The site on this target, a subtilisin inhibitor domain-containing protein from Actinomycetes, posed a problem of mixed chemistry. Its strands displayed hydrophobic side chains beside hydroxyl groups, an arginine and a histidine, with loops alongside. A nanobody had to cover the greasy parts without leaving polar groups buried and unpaired. All structures and outcomes here were computed by a structure prediction model, and none was tested experimentally.

Target: MIAMAAPAHADTSITLSLRDEAGQGPSVTLECSPPGGTHPHAESACRTLTAVHGDFGKLPTKQRLCPMIYAPVTATALGHWHARPVVFHQTYPNRCVASAQTANVFDF

Starting nanobody: QVQLQESGGGLVQAGGSLRLSCAASGSIVSISLVTWYRQAPGKQREWVATMLPDGAKEYASSVEGRFTLSRDNAKNTVYLQMNSLKPEDTAVYYCNLMDPPGDYWGQGTQVTVSS

In silico complex, binder last:
């Protein structure tokens, strides 16, 4: 029997997406308390978001060298952090910058 | 289940106006993001404009100042008012609704701008 079919309810459920200019790209779900969803790094993403109280606009920037390639992506977060709605929408010059400027929350 | 219907396309002379509608029906949650894309013949689909759930609006530089988003929450409809149309605006226009966990697309509406 697979124990994943009906997990404990999460206090936080957010859909994260990256979209190129044609509207194509991946989406994942991120659940917190407990960590889960399809995000490949749910545990670390939840810890990072907890540190900023679920405010995507306050995520710390990682210092990282990124390619100087212009391949814009739009990062979107829609859902809720506990009872509070989450709406985040930001375009970055490429995926490396999107990951670096969101503390790898958009690294998927 | 959510269904999207675009409407309002047609043939218009350069300099003219059209208003596109993206009407959503079915089970809609309160958090939704509506995006317009367009695809001209032989070209890759491109982003045009986005309406965020809080009403904030973003536009591609090629349409900013000419296109305006608006929303009628009672009708679950987002509008794209297109003014000062140019032949380069000729395309099939698609709306996309991101209503987590759903990601829905309409079938598109043709806009043709003649010189």
């Amino acid at each position: 029997m697979i124990a994943m079919a009906a997990p404990a309810h999460a206090d936080t459920s957010i859909t994260l997406s990256l979209r190129d200019e044609a509207g194509q790209g991946p989406s994942v779900t991120l659940e917190c308390s407990p960590p889960g969803g399809t995000h490949p790094h749910a545990e670390s993403a939840c810890r990072t978001l907890t540190a900023v109280h679920g405010d995507f606009g306050k995520l710390p920037t990682k210092q990282r060298l990124c390619p100087m390639i212009y391949a814009p992506v739009t990062a979107t977060a829609l859902g809720h952090w506990h009872a509070r709605p989450v709406v985040f929408h930001q375009t970055y010059p490429n995926r490396c910058v999107a990951s670096a400027q969101t503390a790898n929350v958009f690294d998927f | 289940q959510v269904q999207l219907q675009e409407s309002g396309g047609g043939l218009v002379q350069a300099g003219g106006s059209l208003r596109l509608s993206c009407a959503a029906s079915g089970s809609i949650v309160s958090i939704s993001l509506v995006t317009w894309y367009r695809q001209a013949p032989g070209k890759q689909r491109e982003w045009v404009a986005t309406m965020l759930p809080d009403g904030a609006k973003e536009y591609a530089s090629s349409v900013e100042g000419r296109f305006t988003l608006s929303r009628d929450n009672a009708k679950n409809t987002v509008y794209l008012q297109m003014n000062s149309l140019k032949p380069e605006d000729t395309a099939v226009y698609y709306c996309n609704l991101m209503d987590p966990p759903g990601d829905y697309w309409g079938q598109g509406t043709q806009v043709t701008v003649s010189s």

Numbering runs sequentially along each chain and follows no antibody scheme. Changes were made only to the binder, and each round was compared with the template, the best design up to that point.

## Round 1: L33V

L33, in the binder's CDR1, rested against target L78 before L33V shortened it. The predicted effect was strongly negative. No reliable pose emerged, possibly because valine, though still hydrophobic, lacked leucine's reach.

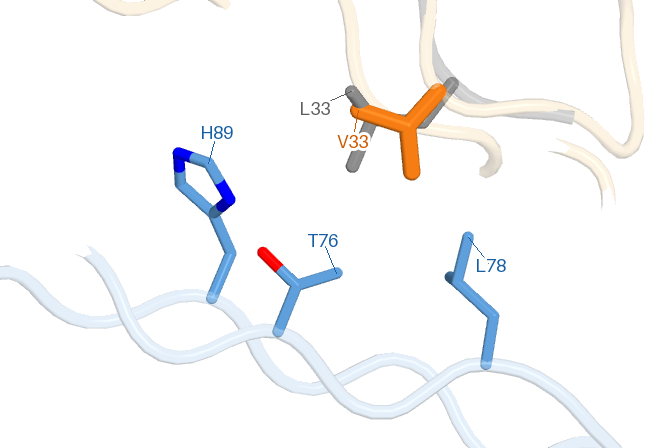
L33V laid onto the starting pose near target T76, L78 and H89, with the old side chain gray, the new one orange and target residues blue. Each close-up shows one of several predicted models, with close polar atoms joined by dashes; the discussion ignores those that don't recur across predictions.

## Round 2: I31L/M98E

I31L/M98E altered two hydrophobic contacts: I31 in CDR1 lay on target L78 and G79, and M98 in CDR3 on S17 and L78. The variant was a poorer predicted binder. Its placement was uncertain, and neither change could be blamed individually.

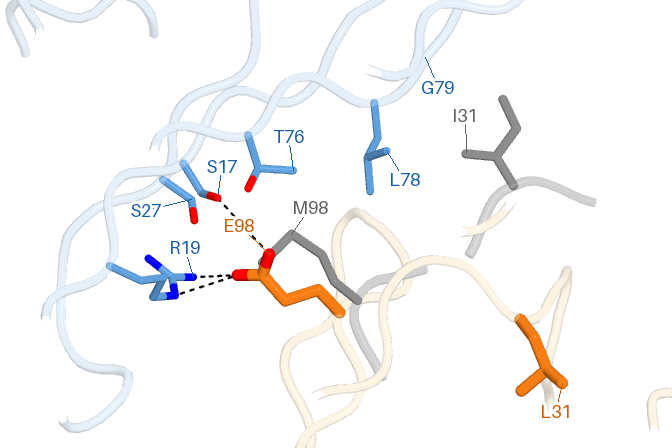
I31L/M98E with target S17, R19, L78 and G79.

## Round 3: I31L/P101L

I31L/P101L combined the same CDR1 change with replacement of a CDR3 proline that only grazed target T15. The modelled interaction got stronger, and this became the template.

L31 kept target G79 and exchanged L78 for P85, while L101 merely brushed T15 and T29. Binder L33 gained target H89, M98 gained T15 and L16, and P100 stopped packing against T15. Leucine's different branching may have suited the target loop, or removing a proline may have let CDR3 settle. The round did not separate these possibilities.

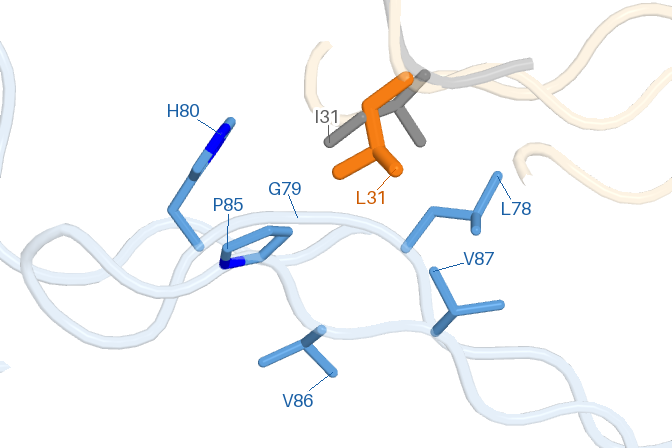
I31L with target L78, G79, P85 and V87.

## Round 4: D99E

D99E lengthened a CDR3 residue that made a backbone hydrogen bond to target T15. The result was expected to be a much weaker binder. E99 only skimmed target T15 and L78, binder G102 also lost its backbone bond to T15, and D103 left target S27. Since the charge was unchanged, the extra methylene probably disturbed the loop's shape.

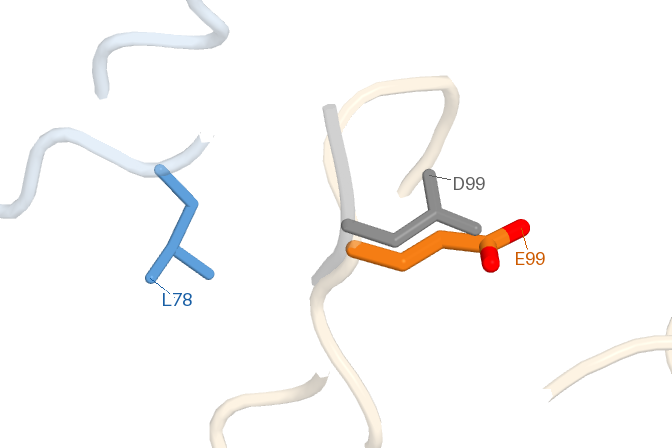
D99E beside target L78.

## Round 5: M98E

Binder M98 now spread across target T15, L16, S17, T76 and L78, and M98E was tried alone. Predicted binding fell sharply, with no dependable pose. In this template, a carboxylate apparently could not make up for methionine's broad packing.

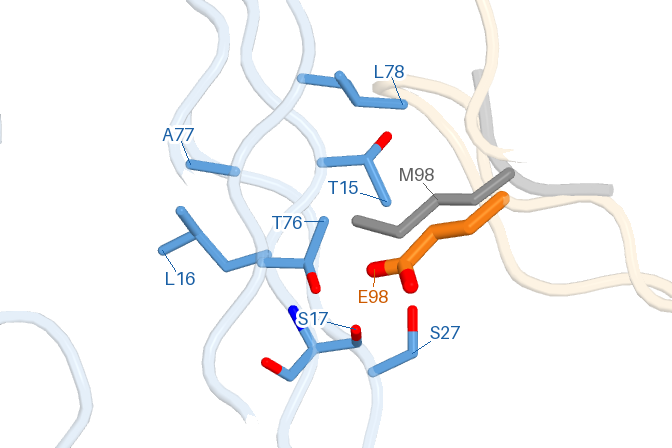
M98E laid onto the template's pose, with target T15, L16, S17, T76 and L78.

## Round 6: L33V

L33V was repeated, with the binder's leucine now lying against target H89. The modelled interaction got weaker. V33 made only glancing contact with target T76 and L78. Binder D103 gained a hydrogen bond to target S27, but M98 lost L16 and S17, and D99 lost its bond to T15. The shorter side chain seemed to unsettle CDR3 as well as its own contact.

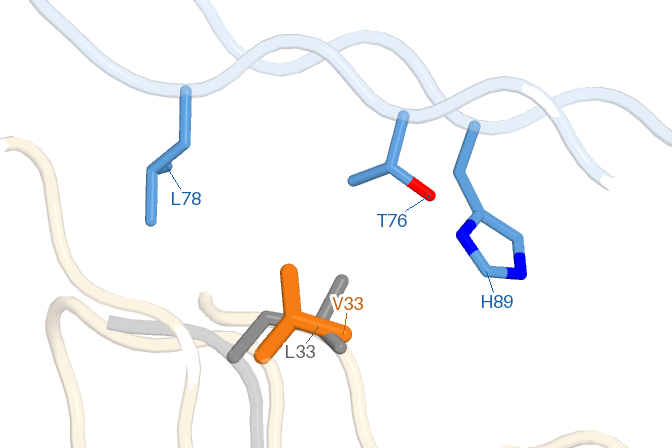
L33V with target T76, L78 and H89.

## Round 7: M98E/D99E

M98E/D99E replaced both the methionine covering the target's strands and the aspartate bonded through backbone to target T15. This was a far poorer predicted binder, which the model could not place with confidence. Each change had been unfavorable alone in this template, and combining them offered no rescue.

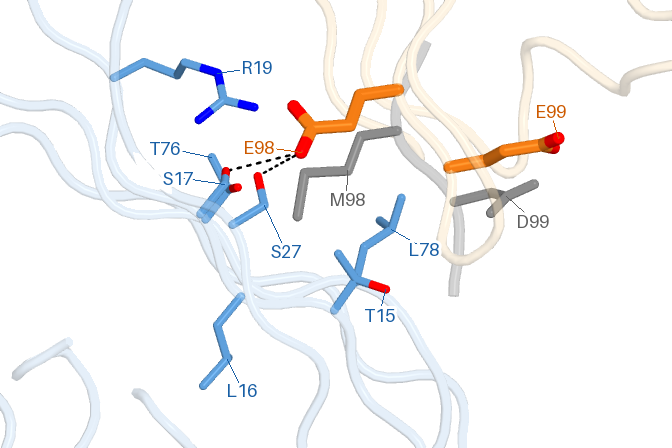
M98E/D99E with target T15, S17, R19 and L78.

## Round 8: T50A/G102Q

T50A/G102Q changed a CDR2 threonine in faint contact with target H89 and a CDR3 glycine with a backbone hydrogen bond to target T15. The predicted effect was large and negative, and the pose was unresolved. Glycine allows backbone angles that glutamine disfavors, which may have mattered, but T50A could also have been responsible.

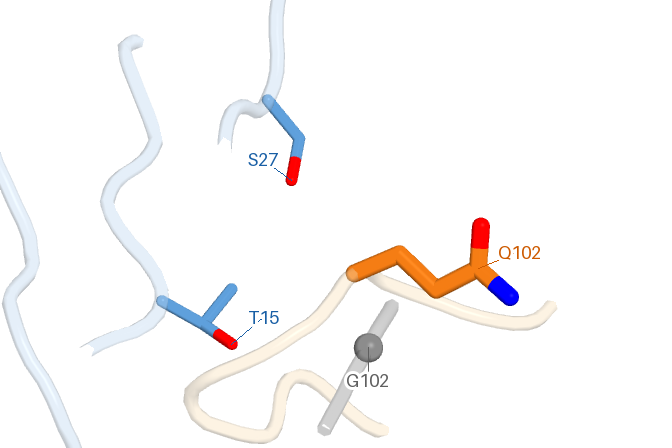
G102Q laid onto the template's pose, near target T15 and S27.

## Round 9: L31V

L31V trimmed the binder leucine that sat on target G79 and P85. The variant was expected to be a weaker binder. V31 lost both contacts and just reached target L78, although framework Q44 picked up target A22. Valine was probably too short to span the gap to the loop.

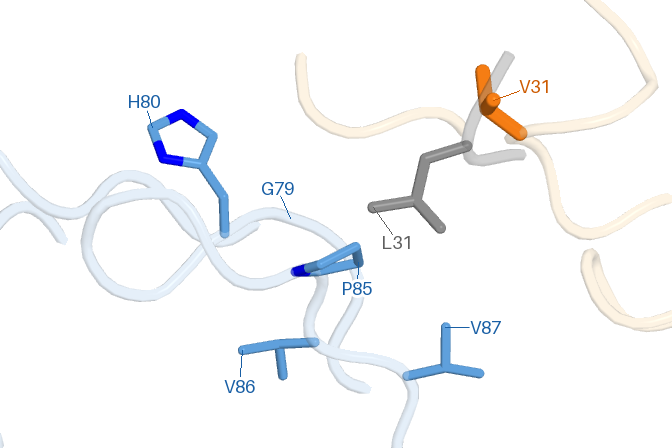
L31V near target G79, H80 and P85.

## Round 10: L52A

L52 in CDR2 leaned on target H89, and L52A cut it back to a methyl group. The modelled interaction got much weaker. A52 hardly met the histidine. Binder M98 gained target R19 but lost T15 and L16, and D99 lost its bond to T15. Leucine's cover over the ring likely helped hold the wider interface in position.

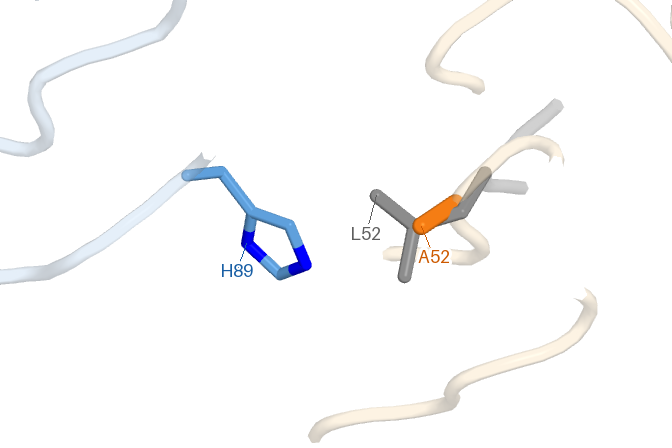
L52A beside target H89.

## Round 11: M98Y

M98Y put an aromatic ring where the binder's methionine lay along target T15, L16, S17, T76 and L78. It gave a much poorer predicted binder. No trustworthy pose was found, perhaps because a rigid ring could not follow the surface as a slender, flexible side chain could.

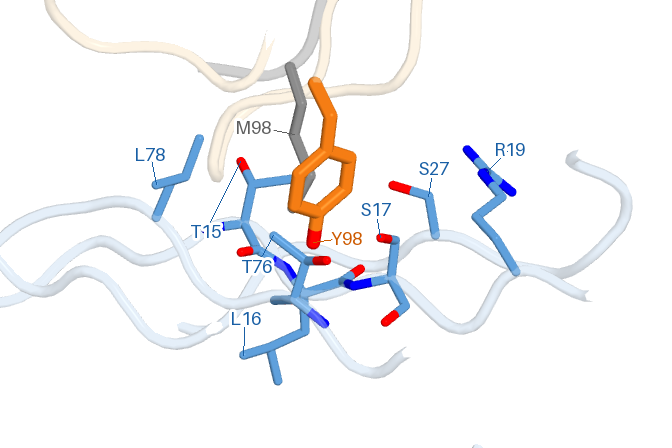
M98Y laid onto the template's pose, with target T15, S17, R19, T76 and L78.

## Round 12: V29H/M98E

V29H/M98E paired replacement of that same methionine with a change at CDR1 V29, which had no persistent target contact. The predicted effect was positive, and both changes entered the template.

E98 formed a salt bridge with target R19 and a hydrogen bond to S17, polar partners well suited to a carboxylate. Binder D99 and G102 lost their backbone bonds to target T15, so those bonds were apparently dispensable, and P100 left target G79. H29 made no steady contact, yet it was the only difference from round 5. It may have influenced the binder's loop conformations, but the contacts did not explain its role, and V29H was never tried alone.

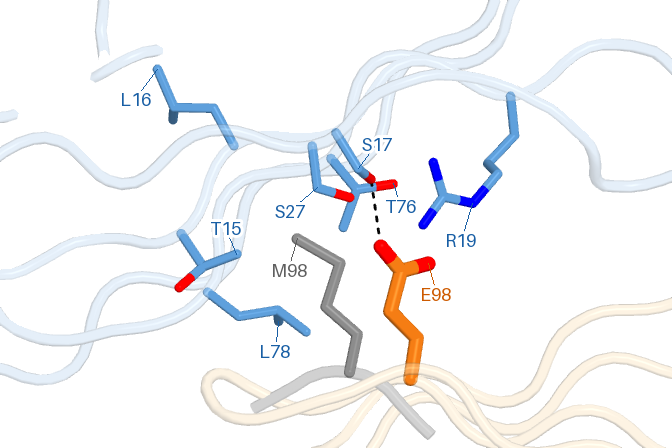
M98E with target S17, R19, T76 and L78.

## Round 13: L33S/P53V

L33S/P53V altered binder L33, against target H89, and CDR2 P53, against target V87. The pair was expected to be a far weaker binder, and no clear pose formed. Serine removed hydrophobic bulk while valine released proline's backbone constraint, and either could have been costly.

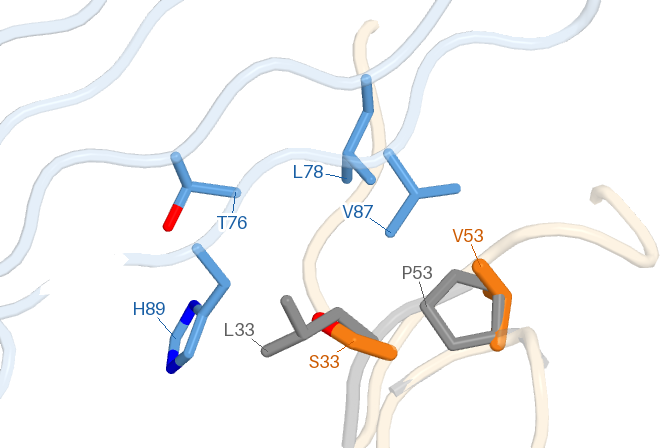
L33S/P53V laid onto the template's pose, with target L78, V87 and H89.

## Round 14: L52F/P100S

L52F/P100S enlarged the binder leucine on target H89 and replaced a CDR3 proline that covered target L78 and made a backbone hydrogen bond to T15. The modelled interaction weakened greatly, leaving the placement in doubt. Crowding at the histidine and a looser, less hydrophobic CDR3 were both plausible causes.

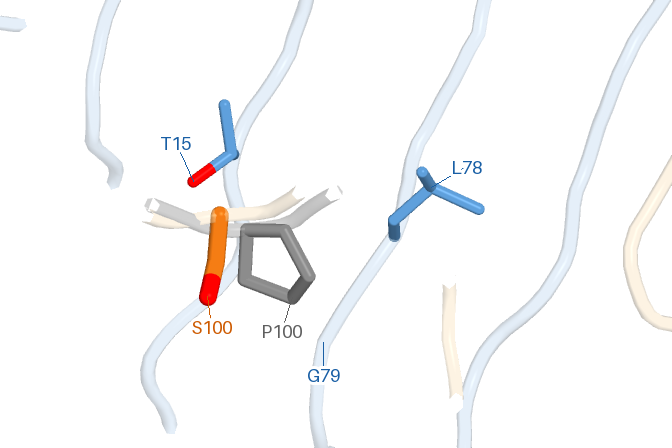
P100S with target T15, L78 and G79.

## Round 15: L101G

L101G removed a CDR3 side chain that had no lasting contact with the target. The predicted effect was about neutral, and the template kept its leucine. G101 likewise made no steady contact, suggesting that this side chain contributed little.

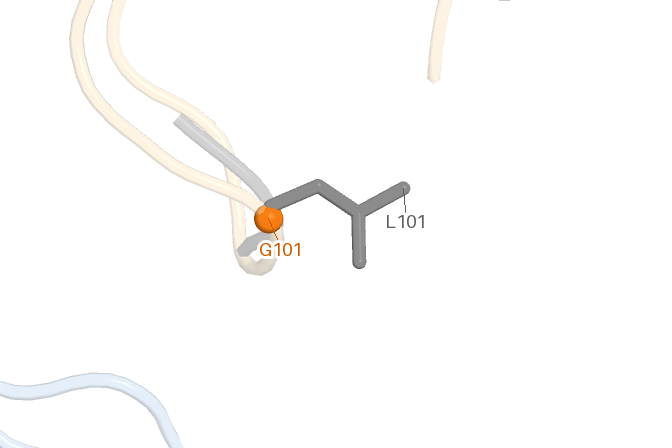
L101G, with no target residue close enough to be drawn.

## Round 16: D103S

D103 in CDR3 had formed a salt bridge with target R19 in the starting design, but only grazed it by the time D103S was tried. The variant was a better predicted binder and became the template. S103 touched R19 just as lightly, so the contacts did not account for the gain. With binder E98 already paired to the arginine, a second acid nearby may have been a liability.

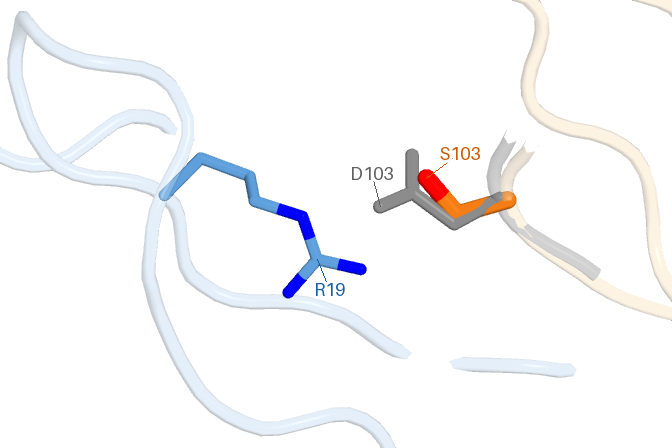
D103S beside target R19.

## Round 17: L33H

L33H placed a polar ring where the binder's leucine met target H89. The predicted effect was severely negative, and the model settled on no credible pose. With valine also unfavorable here, the position seemed to need leucine's shape as well as its hydrophobicity.

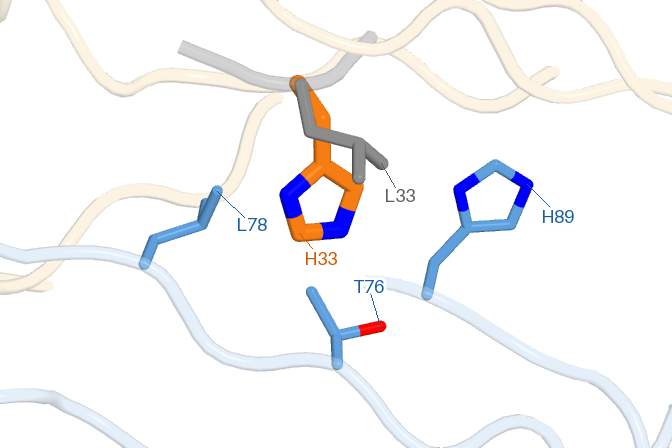
L33H with target T76, L78 and H89.

## Round 18: L31F

L31F enlarged the binder side chain resting on target G79 and P85. The modelled interaction got far weaker. F31 kept P85 and reached V87 but lost G79. Together with L31V, this suggested a narrow preference for a medium-sized side chain against this loop.

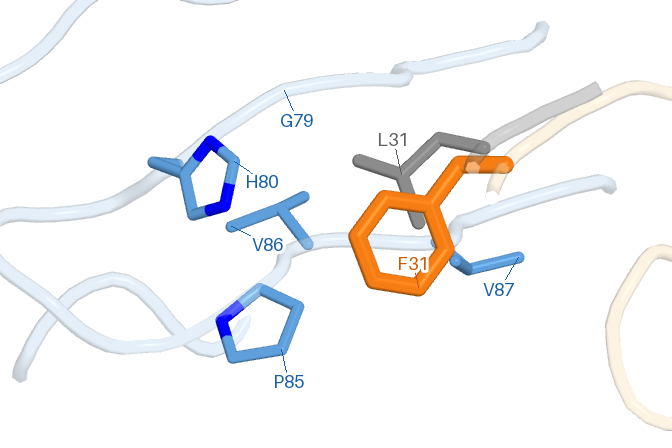
L31F with target G79, P85 and V87.

## What the predictions favored

The best design came from round 16 and carried V29H/I31L/M98E/P101L/D103S. It was a far better predicted binder than the starting nanobody, with a confidently modelled interface.

Final nanobody: QVQLQESGGGLVQAGGSLRLSCAASGSIHSLSLVTWYRQAPGKQREWVATMLPDGAKEYASSVEGRFTLSRDNAKNTVYLQMNSLKPEDTAVYYCNLEDPLGSYWGQGTQVTVSS

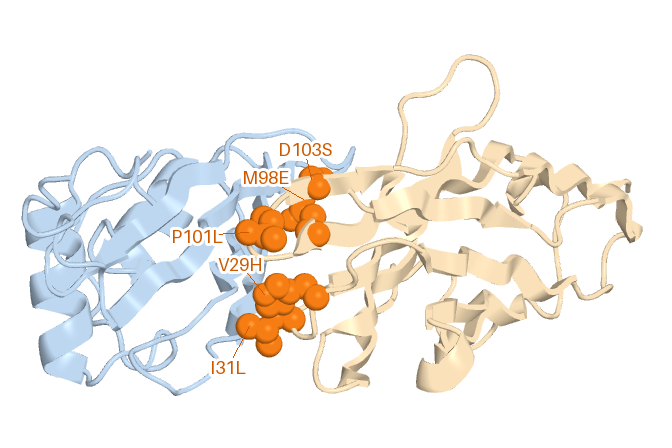
The whole final complex, with the target pale blue, the binder pale orange and side chains differing from the start as orange spheres.

The predictions favored close-fitting aliphatic contacts: binder L31 on target G79 and P85, and L33 and L52 on H89. Binder P53 covered target V87, while P100 covered L78 and made a backbone bond to T15. These two prolines were changed only in pairs with other residues, so their individual importance remained uncertain.

On the polar side, the predictions favored glutamate at binder position 98 to pair with target R19, but only in the company of H29, and then serine over aspartate at 103. Binder E58 hydrogen-bonded to target H89, while framework Y37, R45 and W47 held the target's E21 to G23 loop through packing and bonds to its backbone. These four were never varied.

The changes to avoid, on these predictions, were shortening the leucines at binder positions 31, 33 and 52, placing rings at 31, 33 or 98, lengthening D99, and introducing E98 without H29. Position 101 appeared to leave room for variation.